Scientist: The target is a bacterial phosphorylase, possibly just one domain of it. Its sequence is: MSTLIQTILVPQGAEYQAVCRGLGGIADPPRVFATPAGAAIAPYLQSLQAAGSLREGQPILMMGLCGGLIAKLEIGDVVLYGESLDPIAHACDRTLTAKLQALLDVPIVRGVTSDRVISTTHDKRQLAAQFSADVVDMESAAALEILNAIGVSTAVLRVVSDDCHHNIPDLSNAFNAEGSLQPVALAIAMLRQPIAATHLIRSSLHGLRSLQELTNRLFGK

The binder is a nanobody, numbered sequentially along its chain, and starts as: QVQLVESGGGLVQAGDSLRVSCAGSGFTFSFFYMGWFRQAPGKEREFVASINPDGITYYADSVRGRFTISRDNAESMMYLQMNSLKPEDTAVYYCAATLEGEMSIYKPDGYDYWGQGTQVTVSS

This is the structural model for those sequences.
Amino acid sequence: MSTLIQTILVPQGAEYQAVCRGLGGIADPPRVFATPAGAAIAPYLQSLQAAGSLREGQPILMMGLCGGLIAKLEIGDVVLYGESLDPIAHACDRTLTAKLQALLDVPIVRGVTSDRVISTTHDKRQLAAQFSADVVDMESAAALEILNAIGVSTAVLRVVSDDCHHNIPDLSNAFNAEGSLQPVALAIAMLRQPIAATHLIRSSLHGLRSLQELTNRLFGK
Amino acid sequence: QVQLVESGGGLVQAGDSLRVSCAGSGFTFSFFYMGWFRQAPGKEREFVASINPDGITYYADSVRGRFTISRDNAESMMYLQMNSLKPEDTAVYYCAATLEGEMSIYKPDGYDYWGQGTQVTVSS
Repeated sequence: MSTLIQTILVPQGAEYQAVCRGLGGIADPPRVFATPAGAAIAPYLQSLQAAGSLREGQPILMMGLCGGLIAKLEIGDVVLYGESLDPIAHACDRTLTAKLQALLDVPIVRGVTSDRVISTTHDKRQLAAQFSADVVDMESAAALEILNAIGVSTAVLRVVSDDCHHNIPDLSNAFNAEGSLQPVALAIAMLRQPIAATHLIRSSLHGLRSLQELTNRLFGK
Repeated sequence: QVQLVESGGGLVQAGDSLRVSCAGSGFTFSFFYMGWFRQAPGKEREFVASINPDGITYYADSVRGRFTISRDNAESMMYLQMNSLKPEDTAVYYCAATLEGEMSIYKPDGYDYWGQGTQVTVSS
């Protein structure tokens, strides 16, 4: 795997740290870039291209967590994307994805990119029905649009961190107008919905552990 | 064209304070981890401090408590306030920038852009 993939894009914070922990002790690991979430990933990738880190012939693996939209996807499940929508479909590299599928034996799914966290099971069902989508994240379609335009072979490999059976806390008030996390408001939102918060914490920890193990499986001996 | 330009170096006495600055241009400053490295004559370039896009700071043990890194994303500036300077702080100080993450900030290999350096000399 290390000769096939030299570059990983992963959302900043806990996902980035989990991938880096999974690469621990590996000789000559890939470069790992901690990306912003959401629409900010597009100008971030333009900066990465200008730095010379996005080149034809150097495939990119996007890693991270995603939300499950269909009943068969469980927390901790590993999925490969065939494409991601916003609502325009942006395809992943078919050859790279097929190689990863053969190695991992995981389903190929259809992603959709949302500009917000989808917190209710109702909204997840609506999103699944509207786009015929299996998973949701906040940046994959925007990233694929840029990477495909550059001509870089890209696969998207993610771990389900929340399922479609449980609500997660309404985090709409935990972010300011610039999208930055507000710790006090986040704590209040979690305390107002303690059952949903418990599910989110447990599922996120499970997803991050699976992400770390997945990374080690891909790039370890 | 990406440029990182350091300024504010000079000659000071042990115990003095000095502030060096780094001006960035030609890139979206707010996405980058910014760092300070230093190189004394005959030594390898060593990590001093780094600051992430959101203002979280990282320090080498040799400077923790004496040096303070900061950034102004609106002005595309990074600063290093150096207090209680010692003769062993004498070095060329380099500004650096990377889009990687906090696991890559401690080594020169993790940075894509470098300034030309500014000399800081601390006399006894």

Where does it sit?

Colleague: Against target helices bearing Y16 to C20 and P43 to A51, and a strand bearing R31 to A34. All structures and outcomes here are computed, not measured.

Scientist: How does E102D, in the binder's CDR3, affect binding?

Colleague: Predicted binding decreases. Glutamate packs against target Y16 and hydrogen-bonds to Y16 and Q17, while the shorter aspartate only grazes them. Binder G101 also loses its bond to Y16, though binder E100 gains a backbone bond to target A34.

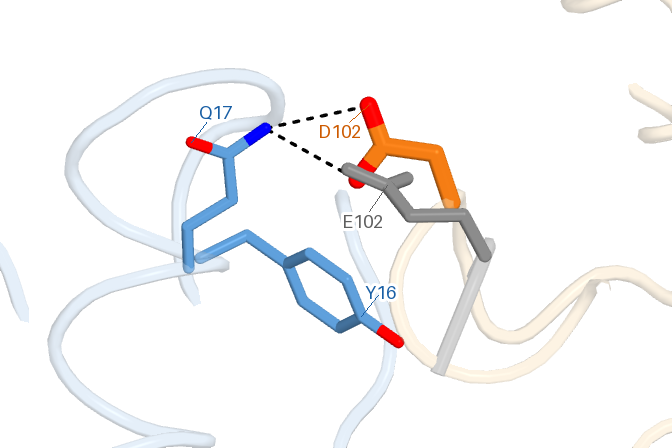
E102D beside target Y16 and Q17, with the old side chain gray, the new one orange and the target blue. Here and below, any dashes link polar atoms that lie close in one sampled model; the discussion ignores those that don't recur across predictions.

Scientist: Is T28I, in CDR1, harmful or helpful?

Colleague: Harmful, in the prediction. Threonine brushes target S47, and isoleucine merely brushes P43 and S47. Binder Y113 gains a bond to target A50's backbone, so the contacts don't explain the decline.

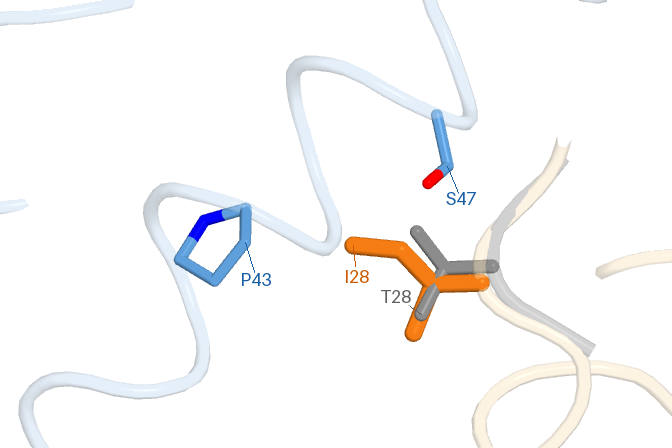
T28I near target P43 and S47.

Scientist: Is the interaction likely to be reinforced by F32Y?

Colleague: No, it's predicted to weaken. This CDR1 phenylalanine rests on target S47. Tyrosine adds only a hydroxyl, perhaps poorly accommodated, but the pose is too uncertain to tell.

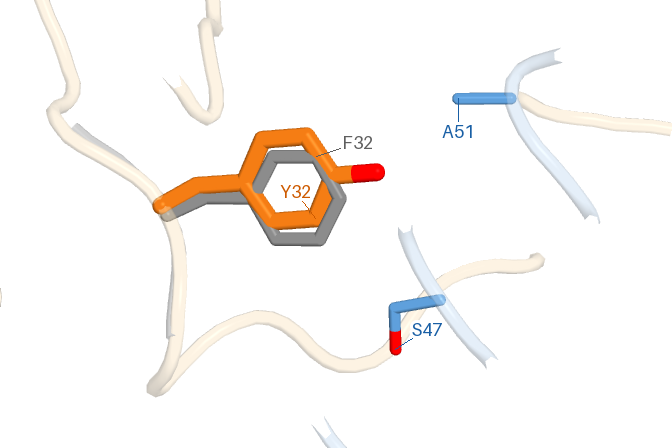
F32Y near target S47 and A51.

Scientist: What is the impact of F32Y+E100Y?

Colleague: Predicted binding falls sharply, with no reliable pose. In CDR3, E100 lies against target R31 and F33, forming a salt bridge with R31. F32Y alone costs less, so losing that charge pairing plausibly adds damage.

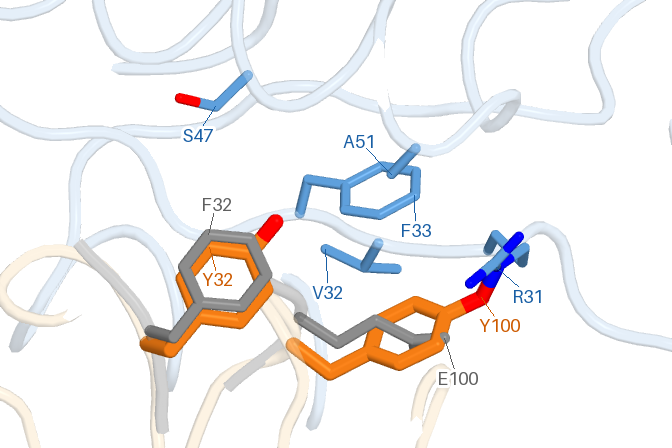
F32Y+E100Y with target R31, F33 and S47.

Scientist: Does F31T help or harm?

Colleague: It's predicted to help, and becomes the incumbent, the design to beat. Like phenylalanine, this CDR1 threonine packs against target P43 and Y44, but it also hydrogen-bonds to S47. That may outweigh contacts lost elsewhere, including binder F32's with S47. Binder M103 also gains packing on target Q17.

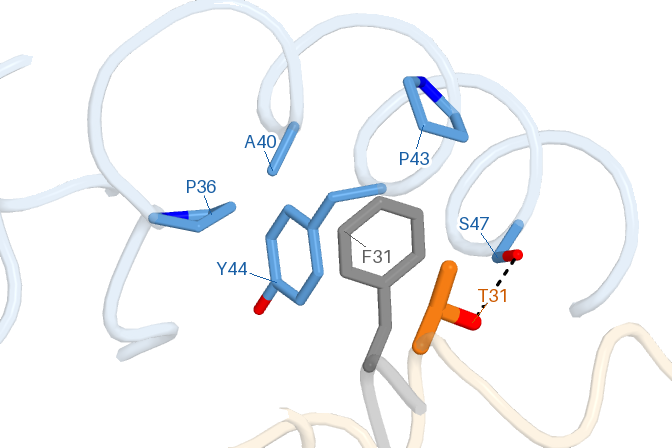
F31T with target P43, Y44 and S47.

Scientist: Is L99T likely to strengthen that design?

Colleague: No, the modelled complex suffers badly and has no trustworthy pose. This CDR3 leucine nestles among target F33, Y44, S47 and L48, its backbone bonding to Y44. Smaller, more polar threonine probably underfills that largely hydrophobic patch.

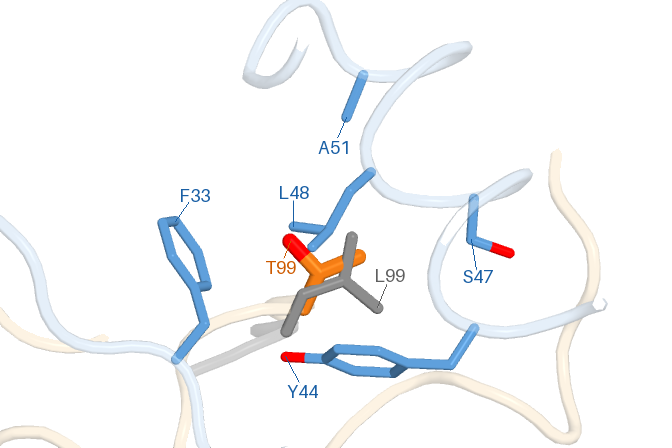
L99T overlaid on the earlier pose, with target F33, Y44, S47 and L48.

Scientist: What does T31K do to binding?

Colleague: Predicted binding drops steeply, and the placement becomes uncertain. Long, charged lysine is probably a poor match for the spot where threonine meets target P43, Y44 and S47.

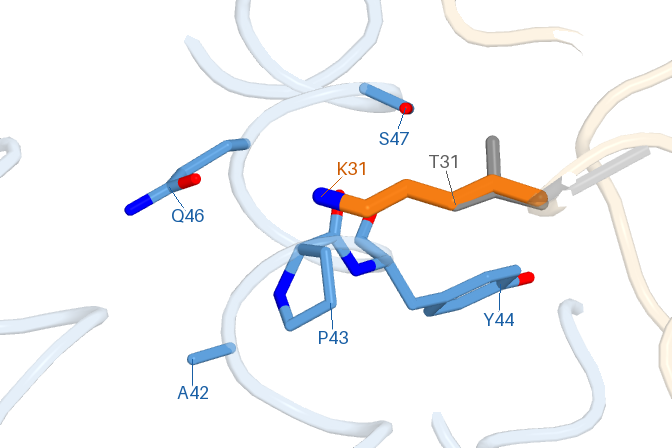
T31K overlaid on the earlier pose, with target P43, Y44 and S47.

Scientist: Is D112T helpful or harmful?

Colleague: Very harmful, as computed, leaving no dependable pose. This CDR3 aspartate joins binder E100 in pairing with target R31. Neutral threonine cannot form a salt bridge, which likely explains the loss.

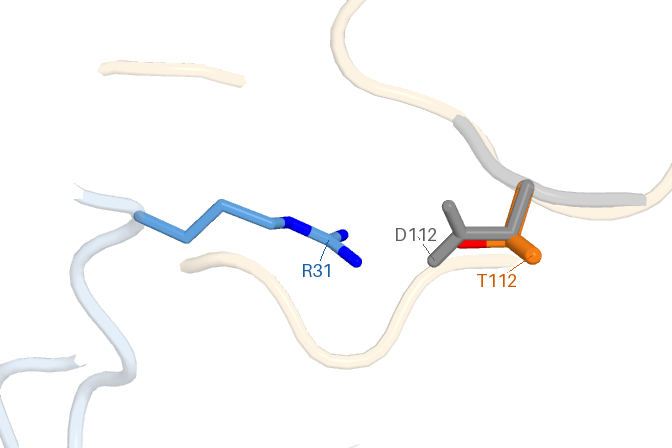
D112T overlaid on the earlier pose, with target R31.

Scientist: Would T31F+D109E reinforce the interaction?

Colleague: No, it's predicted to be much weaker. Phenylalanine packs against target P43 and Y44 but gives up the S47 hydrogen bond. Binder position 109, in CDR3, makes no lasting target contact with either acid. The reversal at 31 probably contributes, but D109E may too.

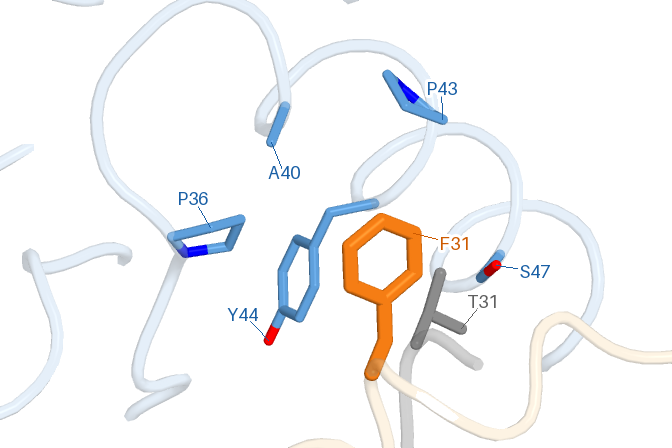
The T31F substitution with target P43, Y44 and S47.

Scientist: How does E100D affect binding strength?

Colleague: Predicted strength decreases greatly, and the pose is unresolved. Aspartate keeps the charge but is a carbon shorter. Glutamate's reach may be needed to pair with target R31 while lying against F33.

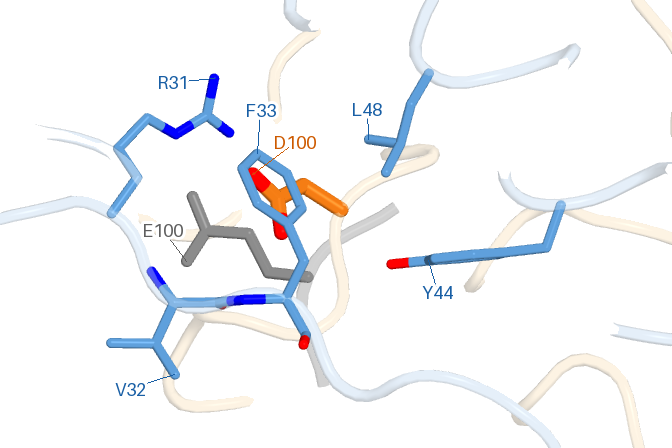
E100D overlaid on the earlier pose, with target R31 and F33.

Scientist: Does E102D+S104V harm or help the complex?

Colleague: It helps in the model, giving a new incumbent. Aspartate keeps the hydrogen bond to target Q17 but loses packing on Y16. At 104, also in CDR3, valine only skims Y16, to which serine hydrogen-bonds. Meanwhile, binder E100 gains a backbone bond to target A34, so the loop may settle better. That bond also appears with E102D alone, which hurts the starting design, so it is no full explanation, and neither substitution can take sole credit.

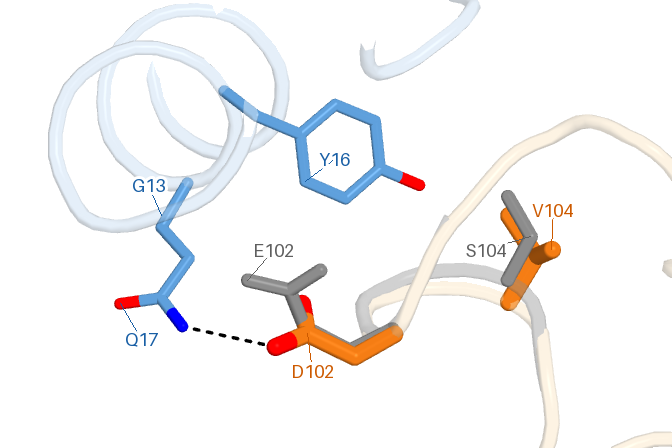
E102D+S104V with target Y16 and Q17.

Scientist: Is T28I likely to reinforce this incumbent?

Colleague: Yes, predicted binding improves, and it is carried forward. Where threonine hardly reaches target S47, isoleucine now packs against P43 and Q46, its nonpolar side chain suiting the proline ring. The same substitution hurts the starting design, so the intervening changes may position CDR1 to use it.

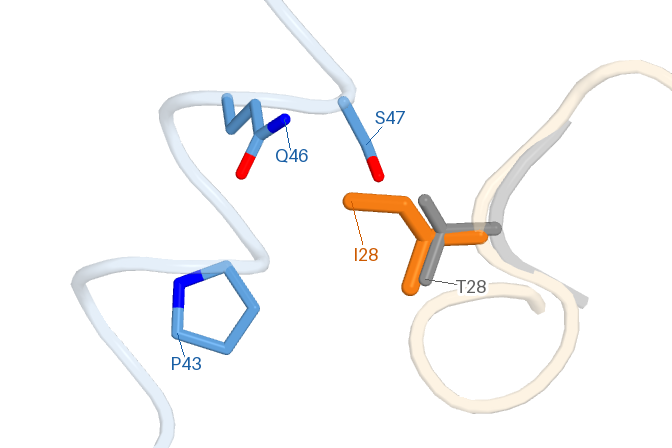
T28I with target P43, Q46 and S47.

Scientist: What effect does T31A have?

Colleague: A large decrease in predicted binding. Alanine still touches target Y44 but loses the P43 packing and the S47 hydrogen bond. Smallness alone apparently isn't enough here.

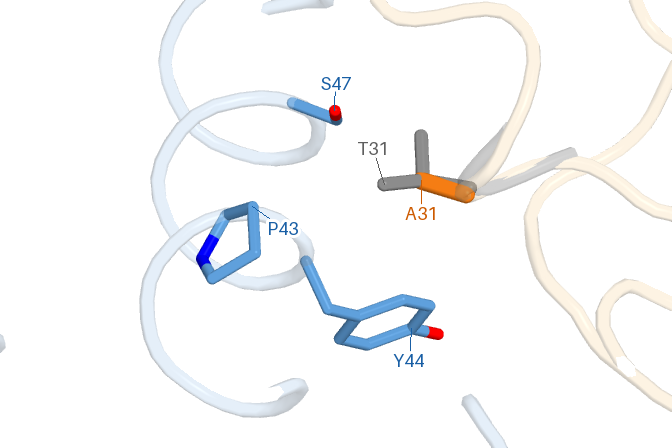
T31A with target P43, Y44 and S47.

Scientist: Is L99E harmful or helpful?

Colleague: Severely harmful in the prediction, with no settled pose. Glutamate would put a charge where leucine meets target F33, Y44 and L48, probably shedding water without finding a compensating partner.

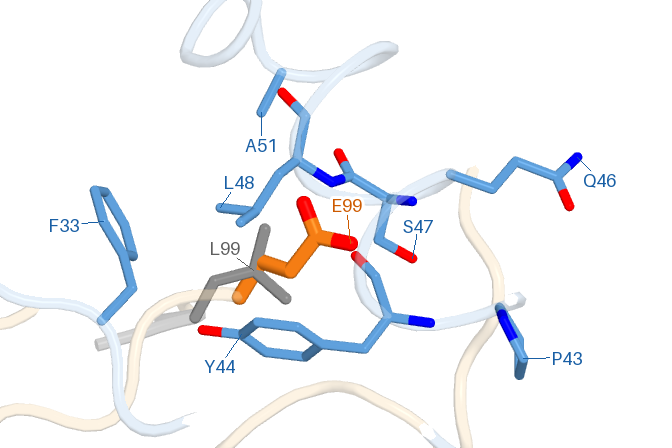
L99E overlaid on the earlier pose, with target F33, Y44 and L48.

Scientist: Might T31N+Y113M strengthen the interaction?

Colleague: No, it's expected to weaken greatly. Asparagine hydrogen-bonds to target S47 and the backbone of P43, but lacks threonine's packing on P43 and Y44. In CDR3, methionine loses tyrosine's faint contact with target A51. The lost packing is a plausible cause, though the substitutions aren't separated.

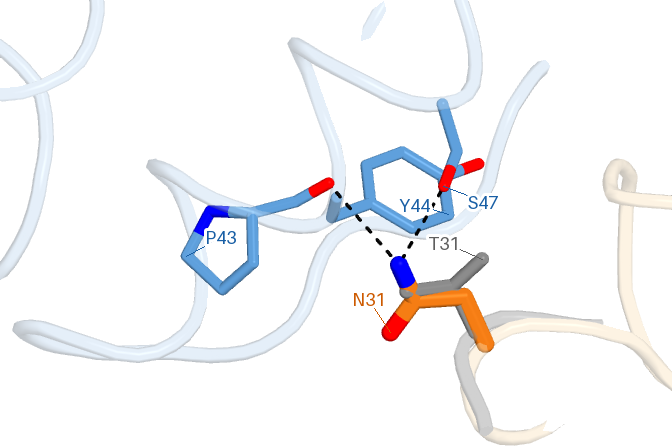
The T31N substitution with target P43, Y44 and S47.

Scientist: How does G101S change binding?

Colleague: Predicted binding declines sharply, without a credible pose. This CDR3 glycine bonds through its backbone to target Y16. A side chain may crowd the target or disfavor a backbone shape that glycine adopts easily.

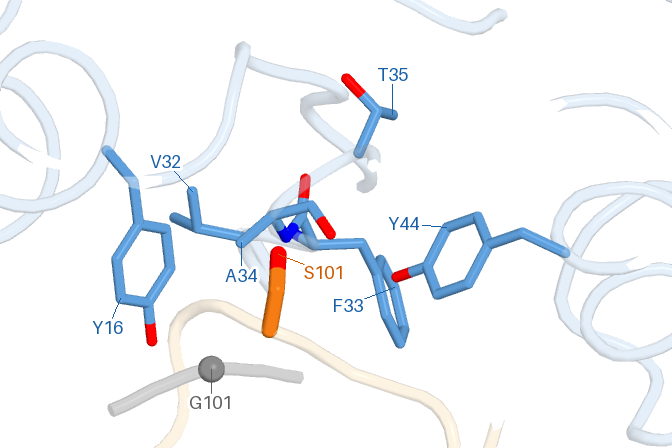
G101S overlaid on the earlier pose, with target Y16, F33 and A34.

Scientist: Does L99R help or harm?

Colleague: It's predicted to do great harm, and no clear pose emerges. Arginine is long and charged, where leucine fits against target F33, Y44 and L48. With threonine and glutamate also faring badly, this patch appears to want nonpolar bulk.

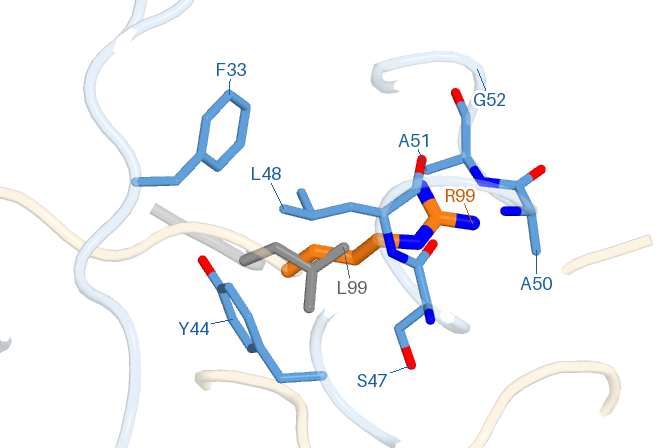
L99R overlaid on the earlier pose, with target F33, Y44 and L48.

Scientist: Which design is best overall?

Colleague: The one carrying T28I+F31T+E102D+S104V. It has a confidently modelled interface and is predicted to bind far better than the start. Its sequence is: QVQLVESGGGLVQAGDSLRVSCAGSGFIFSTFYMGWFRQAPGKEREFVASINPDGITYYADSVRGRFTISRDNAESMMYLQMNSLKPEDTAVYYCAATLEGDMVIYKPDGYDYWGQGTQVTVSS

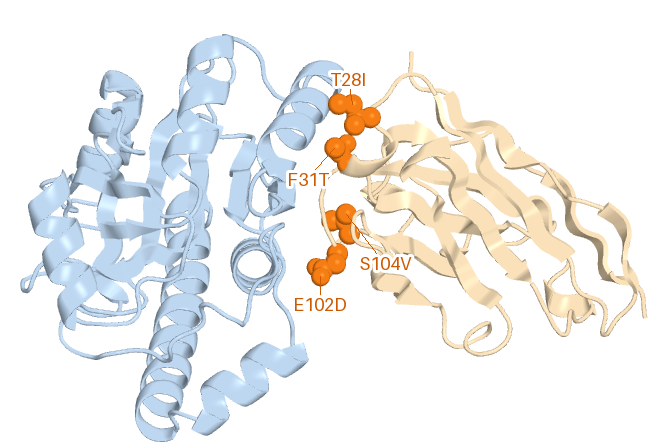
The final complex, with the target pale blue, the binder pale orange and the changed side chains as orange spheres.

Scientist: So what does this target want from a binder?

Colleague: In CDR3, the predictions favor leucine at 99 against target F33, Y44 and L48, and acids facing target R31: glutamate at 100 and aspartate at 112. They favor glycine at 101 beside target Y16, with binder M103 lying across target Y16, Q17 and C20. Aspartate at 102, bonding to target Q17, is supported only alongside valine at 104 in a design already carrying T31.

In CDR1, they favor threonine at 31, which combines packing on target P43 and Y44 with a hydrogen bond to S47. Isoleucine at 28 suits target P43 and Q46 once the other changes are present.

They argue against polar or charged side chains at binder position 99, shortening E100, neutralizing D112, enlarging G101, tyrosine at 32, and any replacement at 31 that gives up either the packing or the hydrogen bond.